# Shaping a nanobody against a Fis family regulator

A helical lysine stands out at this site on a Fis family transcriptional regulator from Alphaproteobacteria, with an arginine beside it and a short loop just before the pair. The binder is a 121-residue nanobody. All structures and binding effects described here are computed predictions, and none is a measurement.

Target: MADNKHKGSSLDSFLEGEGLLVEFQGKAIKEVIAYQLGEAMKERGLSKRKLAELMHTSRTQVDRVLDPNDGNVTLETLQRAAAIVGRKVQLELV

Starting nanobody: QVQLVESGGGLVQAGGSLRLSCTASGYTSDISLMAWYRQAPGKERELVAAIYTDGDPNYADSVKGRFTISRDNTKNTVSLQMDSLKPEDTAVYYCNAYSWRKEDGEEYEFWGQGTQVTVSS

Predicted starting complex, target first:
């Protein structure tokens, strides 16, 4: 039995023990999605107001969707925003 | 300074088809999105379908599989083919053109005067 663990495995174990790993993974996913949605809106020529109208939702909800630091957005809402701008969200469990 | 002229509305029996057309004229170079909205009496106006300049469409869930939006960029025309029509599709249909300049943040929307679609049972 070796004490050689991959550095990533040791950090992941520490973060899980402290209850932080899920938060880190969630924030990283949201940051990427929020950035890509913002870029897709620029390419498509959409304001936040127009996105909210096309999604049939509030400007406040669009602000949450586009906020890289706000994880209080459902996957359904992210998928609706992505569809409006011609993208799709794909998630894998590994 | 964009004018939208709609045509193609009318009365049709349930299960029938209609094709709406809207032609844009004037300063059309900045239009990024053209759309059809509808409003039934006593209800809020709702999006039916939208299409980008590259032909990528979006549809309301209630019309997917029955309606098809298309765009002819050479004529600045957007069309809505409406098949398998239901009484619930009865509304005034409005053409909409939208532009947004990302450099200065100005948005412009233009609306047609609307065309009535009535679907009888």
């Amino acid at each position: 039995m070796a004490d050689n663990k991959h550095k990533g495995s040791s950090l992941d174990s520490f973060l899980e023990g402290e209850g932080l790993l899920v938060e880190f993974q969630g924030k990283a996913i949201k940051e990427v999605i929020a950035y890509q949605l913002g870029e897709a809106m620029k390419e498509r020529g959409l304001s936040k107001r127009k996105l909210a109208e096309l999604m049939h939702t509030s400007r406040t909800q669009v602000d949450r969707v586009l906020d890289p630091n706000d994880g209080n957005v459902t996957l359904e809402t992210l998928q609706r925003a992505a569809a409006i701008v011609g993208r799709k969200v794909q998630l894998e469990l590994v | 300074q964009v004018q939208l002229v709609e045509s193609g509305g009318g009365l049709v029996q349930a299960g029938g088809s209609l094709r709406l057309s809207c032609t844009a004229s004037g300063y059309t170079s900045d239009i990024s999105l053209m759309a059809w909205y509808r409003q039934a009496p006593g209800k809020e106006r709702e999006l039916v379908a939208a299409i980008y300049t590259d032909g990528d469409p979006n549809y309301a869930d209630s019309v997917k599989g029955r309606f098809t939006i298309s765009r002819d960029n050479t004529k600045n025309t957007v069309s809505l083919q409406m098949d398998s029509l239901k009484p619930e599709d009865t509304a005034v249909y409005y053409c909409n053109a939208y532009s947004w300049r990302k450099e200065d943040g100005e948005e412009y929307e233009f609306w047609g005067q609307g065309t009535q679609v009535t679907v009888s049972s």

Numbering runs sequentially along each chain, with no antibody scheme. Every substitution is in the binder, and each mutant is built from and compared with the baseline, the best design so far.

## CDR3 and the helix edge

Problem: Binder Asn58 grazes the target's Ala83 and Ile84, while binder Tyr98 packs against target Leu46 and Lys50 and hydrogen-bonds to Ser47. Characterise the effect of N58F with Y98E on binding.

Solution: Very unfavourable: predicted binding suffers badly, and no reliable pose emerges. Losing the well-connected tyrosine ring is a likely cause, although the substitutions are not separated.

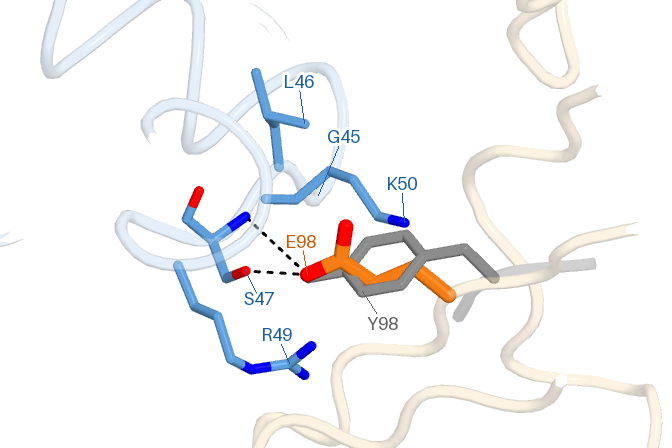
Y98E near target Leu46, Ser47 and Lys50, with the old side chain gray, the new one orange and target residues blue. The close-ups each come from a single predicted structure, whose polar contacts are dashed; the text goes by what most predictions agree on, which may be fewer bonds.

Problem: Binder Glu109 forms salt bridges with the target's Arg49 and Lys50, close to its like-charged Glu53. Would E109K, with N58S at the lightly touching Asn58, likely compromise the binder's hold?

Solution: Yes, the predicted hold weakens, and the binder's placement becomes uncertain. A lysine facing two positive residues probably repels them, though N58S may contribute.

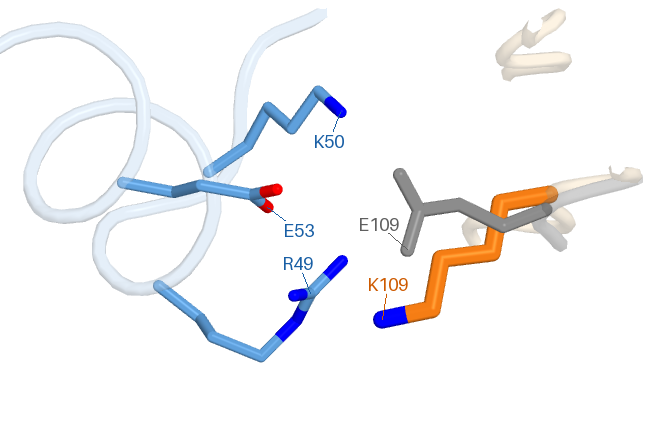
E109K, overlaid on the baseline pose, near target Arg49, Lys50 and Glu53.

Problem: Binder Lys102 brushes the target's Lys42. Binder Glu107 packs against target Ser47 and Arg49, hydrogen-bonding to the first and salt-bridging to the second. Will K102Y with E107W let the binder engage more strongly?

Solution: No, far less strongly in the prediction, with no dependable pose. Tryptophan cannot supply the salt bridge, which may explain the pair's result.

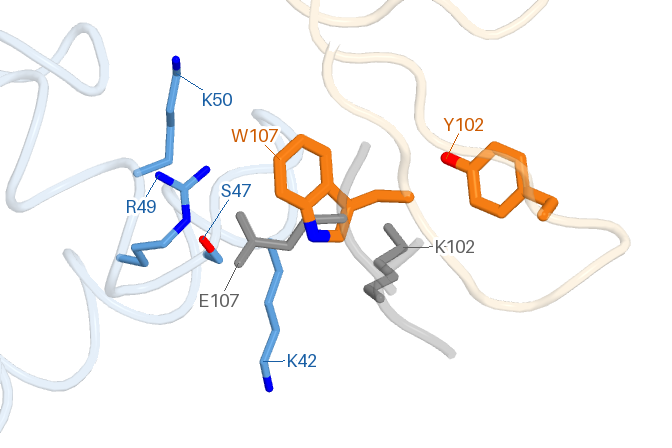
E107W and K102Y, overlaid on the baseline pose, near target Lys42, Ser47 and Arg49.

## Around the glycine loop

Problem: Binder Ser32, in CDR1, hydrogen-bonds to the backbone of the target's Gly45. Say what S32D does to the interaction.

Solution: Nothing notable; the predicted interaction holds, and the baseline stays. Aspartate only skims target Arg44 and Gly45, suggesting that the hydrogen bond is dispensable.

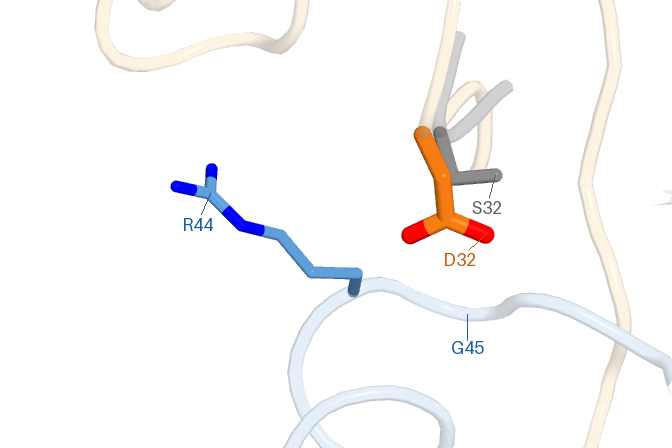
S32D beside target Arg44 and Gly45.

Problem: Binder Asp56 packs and forms a salt bridge with the target's Arg44, and binder Glu107 holds target Ser47 and Arg49. Characterise the effect of D56Q with E107L.

Solution: Strongly unfavourable: modelled binding drops sharply, without a trustworthy pose. Two salt bridges are removed at once, so neither substitution can be blamed alone.

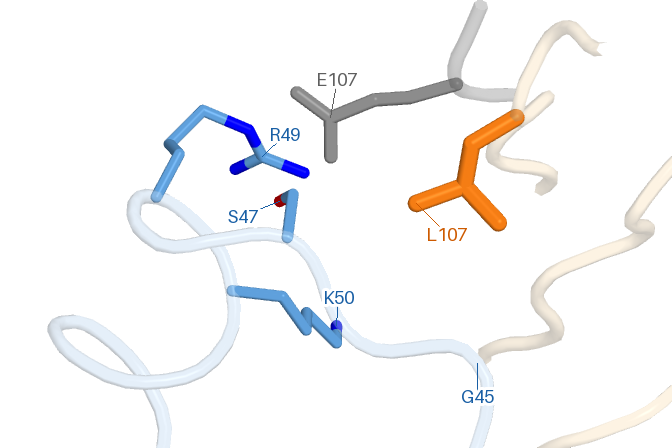
E107L, overlaid on the baseline pose, near target Ser47, Arg49 and Lys50.

Problem: Binder Asn96, at the base of CDR3, only just reaches the target's Lys50. Would N96P likely compromise the hold?

Solution: Yes, severely: the prediction finds no settled pose. So slight a contact does not explain this. Proline lacks a backbone NH and may distort the strand leading into CDR3.

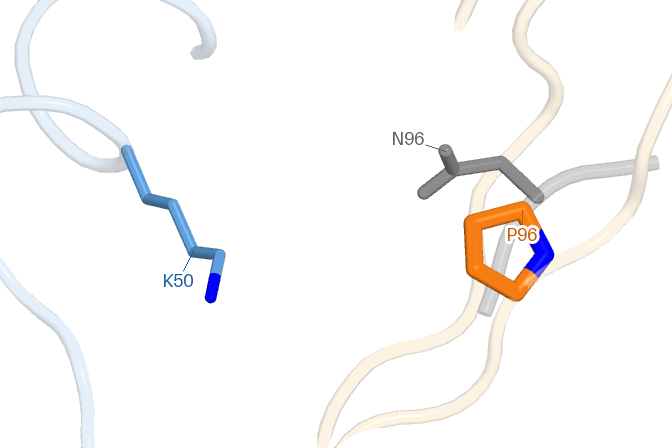
N96P near target Lys50.

Problem: Binder Tyr98 lies against the target's Leu46 and Lys50 and hydrogen-bonds to both the backbone and side chain of Ser47. Will Y98W let the binder engage more strongly?

Solution: No, predicted engagement is much weaker and the pose unreliable. Tryptophan is aromatic but larger and has no hydroxyl, so the site seems to need tyrosine's particular shape and bonding.

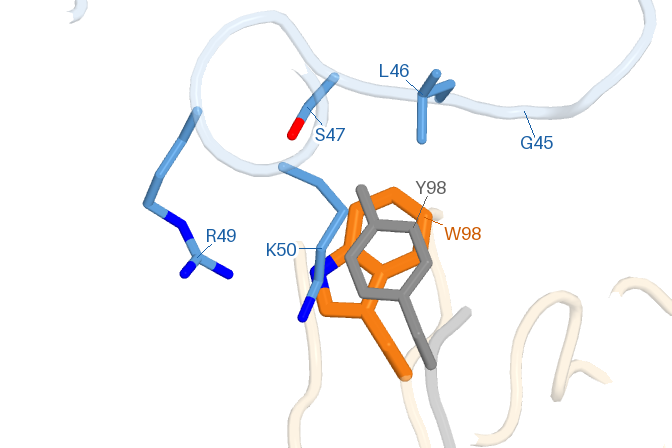
Y98W among target Leu46, Ser47 and Lys50.

## CDR2 and its neighbours

Problem: Binder Asp54 forms a salt bridge with the target's Arg44. Say what D54E does to the interaction.

Solution: Little changes in predicted binding, and the baseline stands. The salt bridge gives way to a backbone hydrogen bond with Arg44, so this charge pair appears optional.

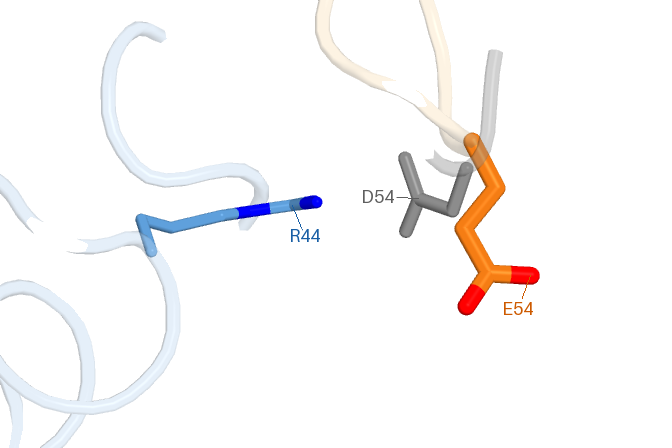
D54E beside target Arg44.

Problem: Binder Tyr52 packs against the target's Arg44 and Leu46 and hydrogen-bonds to the Ile84 backbone, while binder Asp54 pairs with Arg44. Characterise the effect of Y52L with D54L.

Solution: Neutral: predicted binding is essentially unaltered, and neither is kept. Binder Leu52 retains both packing partners, and position 54 makes a backbone hydrogen bond to Arg44. Binder Ser32 gains packing on target Gly45, while binder Asp56 loses Arg44. Hydrophobic packing seems to matter more here than the salt bridges.

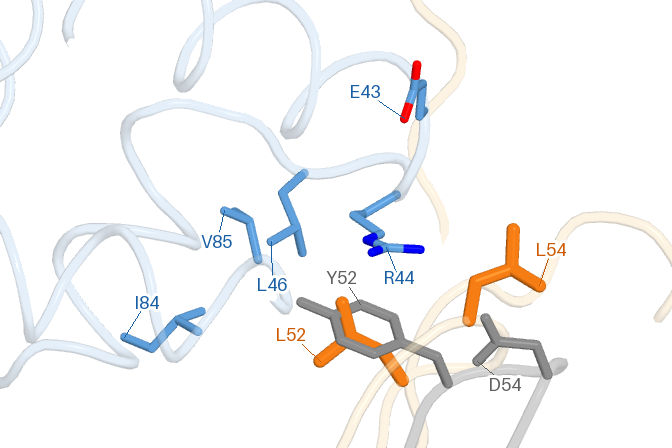
Y52L and D54L near target Arg44, Leu46 and Ile84.

Problem: Binder Tyr52 and Tyr98 both rest on the target's Leu46, and they hydrogen-bond to target Ile84 and Ser47 respectively. Would Y52P with Y98N likely compromise the hold?

Solution: Yes, greatly, and the model offers no convincing pose. Removing both rings probably leaves Leu46 poorly covered, though their shares are unknown.

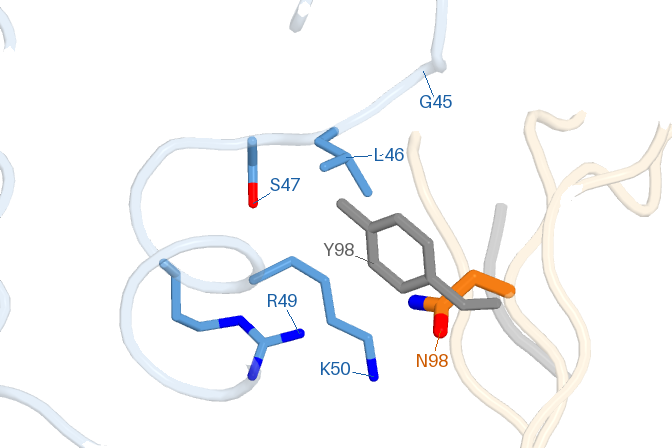
Y98N, overlaid on the baseline pose, near target Leu46, Ser47 and Lys50.

## Facing the basic helix

Problem: Binder Glu107 contacts the target's Ser47 and Arg49, and binder Glu109 bridges target Arg49 and Lys50. Will E107D with E109D let the binder engage more strongly?

Solution: Yes, more strongly by prediction, and this mutant becomes the baseline. The salt bridges and Ser47 contacts persist, although position 107 stops packing on Arg49. Binder Asn58 gains a hydrogen bond to the target's Ala83 backbone. Shorter acids may hold the same charges with less flexibility to lose, but neither is tested alone.

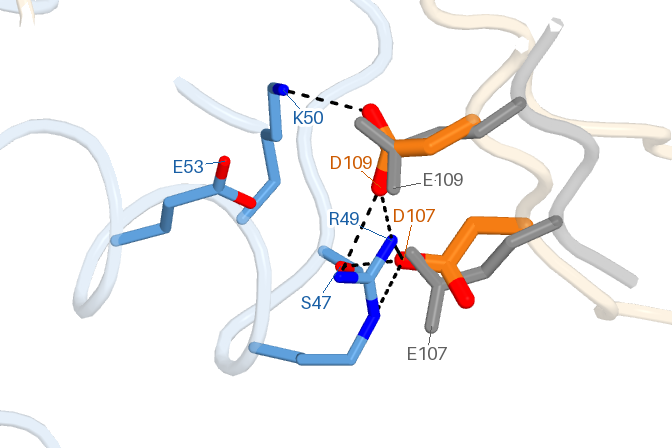
E107D and E109D near target Ser47, Arg49, Lys50 and Glu53.

Problem: In this baseline, binder Ser32 grazes the target's Arg44 and Gly45, and binder Asn96 hydrogen-bonds to target Lys50. Say what S32T with N96R does to the interaction.

Solution: It greatly loosens the predicted interaction, leaving the pose unresolved. A bulky positive arginine beside Lys50 is the likelier culprit, though S32T is not excluded.

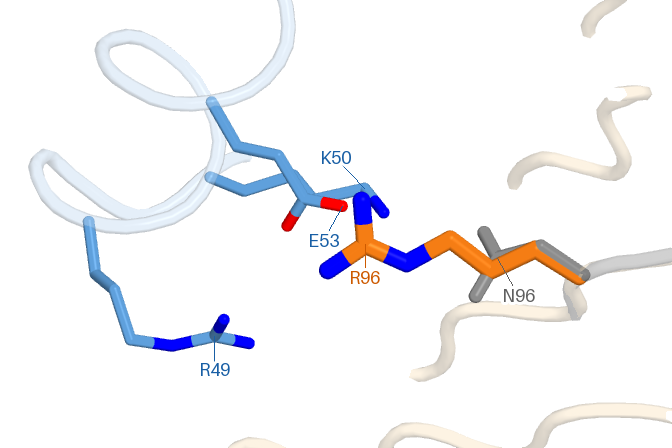
N96R, overlaid on the baseline pose, near target Arg49, Lys50 and Glu53.

Problem: Binder Asp109 pairs with the target's Arg49 and Lys50 but sits near its Glu53. Characterise the effect of D109R.

Solution: Very unfavourable: computed binding falls steeply, with no credible pose. As with lysine at this position, repulsion from two positive residues probably outweighs any attraction to Glu53.

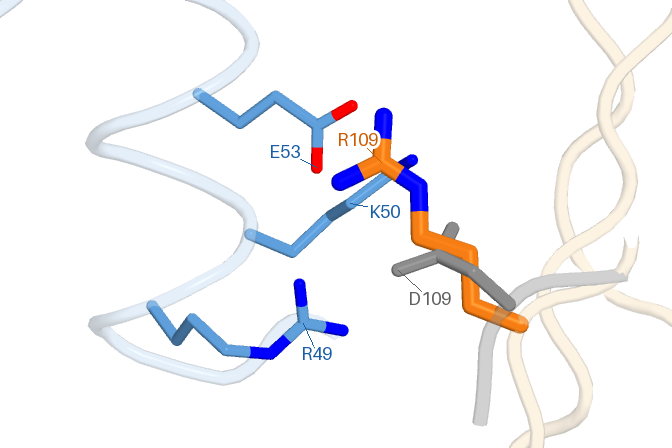
D109R, overlaid on the baseline pose, near target Arg49, Lys50 and Glu53.

Problem: Binder Tyr98 still touches the target's Leu46, Ser47 and Lys50. Would Y98I likely compromise the hold?

Solution: Yes, the expected hold is far weaker and the placement uncertain. Isoleucine has neither ring nor hydroxyl, so hydrophobicity alone appears insufficient.

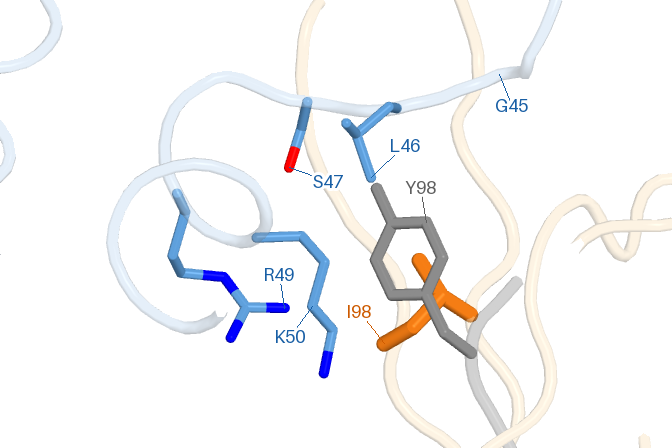
Y98I among target Leu46, Ser47 and Lys50.

## Across both target loops

Problem: Binder Tyr52 contacts the target's Arg44, Leu46 and Ile84, and binder Trp100 now packs only on target Gly45. Will Y52Q with W100K let the binder engage more strongly?

Solution: No, less strongly in the model. Gln52 keeps only Arg44, while Lys100 packs on Gly45 and Ser47. Binder Asp107 shifts its packing from target Ser47 to Arg49, and binder Asn58 loses its bond to Ala83. Uncovering Leu46 may be the cost, though both substitutions could matter.

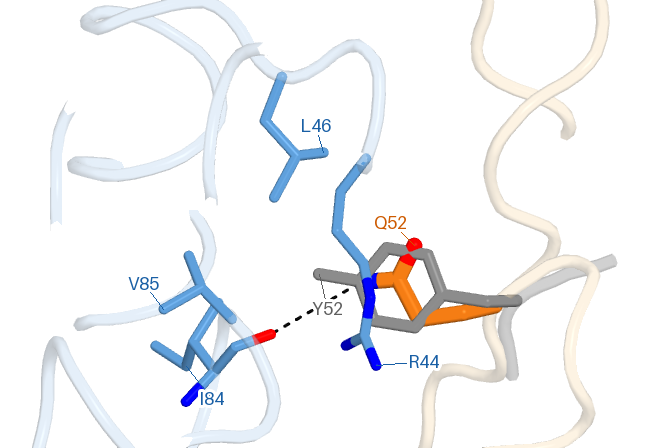
Y52Q near target Arg44, Leu46 and Ile84.

Problem: Binder Asn58 hydrogen-bonds to the target's Ala83 backbone and packs on Ile84, while binder Asp107 holds target Ser47 and Arg49. Say what N58L with D107F does to the interaction.

Solution: It loosens the predicted interaction drastically, and no firm pose remains. Every mutant lacking an acid at 107 fares this way, which implicates that charge, although each carries a second substitution.

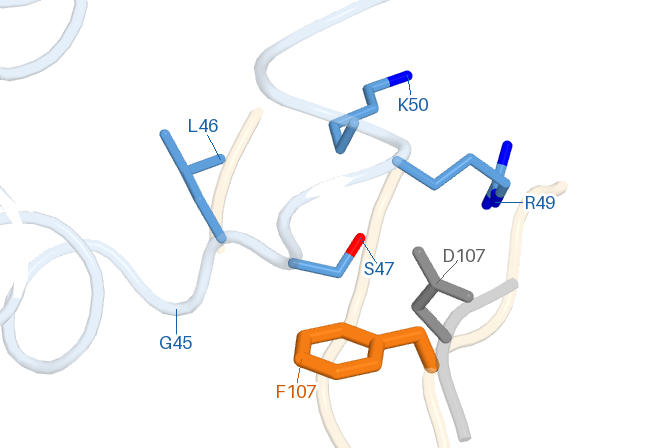
D107F near target Ser47, Arg49 and Lys50.

Problem: Binder Tyr52 covers the target's Arg44 and Leu46 and bonds to the Ile84 backbone. Characterise the effect of Y52G.

Solution: Unfavourable: predicted binding suffers. Glycine scarcely reaches Arg44. Binder Trp100 picks up target Leu46 and Ser47, and binder Asp56 trades packing on Arg44 for a backbone hydrogen bond, but these adjustments apparently cannot replace the ring.

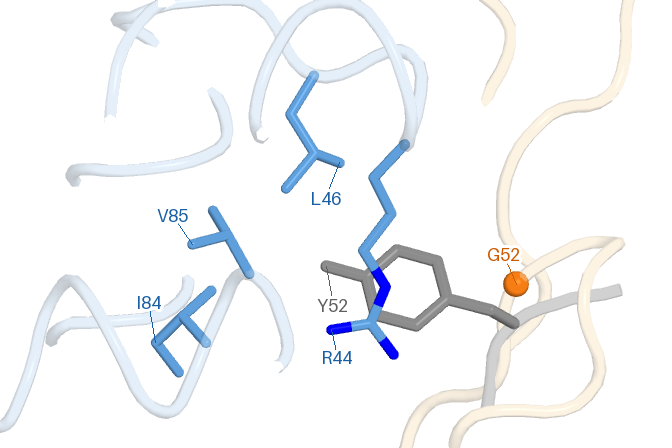
Y52G near target Arg44, Leu46 and Ile84.

Problem: Binder Asp56 packs against the target's Arg44 and forms a salt bridge with it. Would D56L likely compromise the hold?

Solution: Unlikely; the hold is predicted to tighten, and this mutant becomes the baseline. Leucine packs on target Arg44 and Gly86, although the salt bridge and binder Asn58's bond to Ala83 are lost. Nonpolar contact with the arginine and the adjoining loop may be worth more than the charge pair.

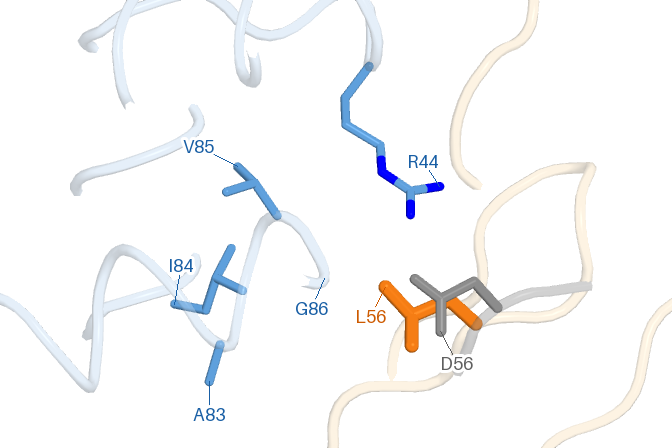
D56L near target Arg44, Val85 and Gly86.

Problem: Binder Tyr52 still contacts the target's Arg44, Leu46 and Ile84, and binder Trp100 rests on target Gly45. Will Y52F with W100Y let the binder engage more strongly?

Solution: Yes, predicted engagement is stronger, and both are kept. Phe52 retains the packing without the Ile84 hydrogen bond, Tyr100 spans Gly45, Leu46 and Ser47, and binder Leu56 gains target Val85. Broader packing may explain the gain, but neither substitution can claim it alone.

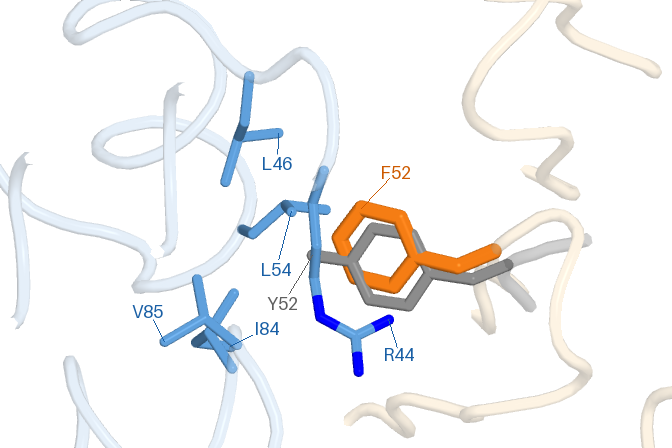
Y52F near target Arg44, Leu46 and Val85.

## What this target wants

The best design carries Y52F, D56L, W100Y, E107D and E109D. It is predicted to bind far better than the starting nanobody, with a confidently modelled interface.

Final nanobody: QVQLVESGGGLVQAGGSLRLSCTASGYTSDISLMAWYRQAPGKERELVAAIFTDGLPNYADSVKGRFTISRDNTKNTVSLQMDSLKPEDTAVYYCNAYSYRKEDGEDYDFWGQGTQVTVSS

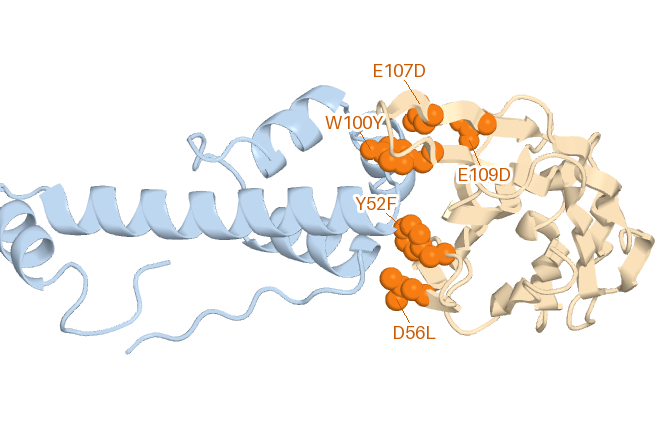
The final complex, with the target pale blue, the binder pale orange and side chains that differ from the start as orange spheres.

The predictions favour tyrosine at binder position 98, packed on the target's Leu46 and Lys50 and hydrogen-bonded to Ser47. They favour acids at binder 107 and 109 facing target Arg49 and Lys50, with the aspartate pair ahead of the glutamate pair.

Around the target's Arg44 and Leu46, they prefer nonpolar packing: a sizeable hydrophobic side chain at binder 52 and leucine at 56. Phenylalanine at 52 does best, in company with tyrosine at 100 over the Gly45 loop. Binder positions 32 and 54 tolerate some change. Binder Leu33, Tyr37 and Leu47, never varied, contact the helix bearing target Lys50, Glu53 and Leu54.

On these predictions, avoid replacing binder Tyr98, putting positive charge at 109, or placing proline or probably arginine at 96. Removing the acid at 107 and leaving 52 tiny or polar also look costly.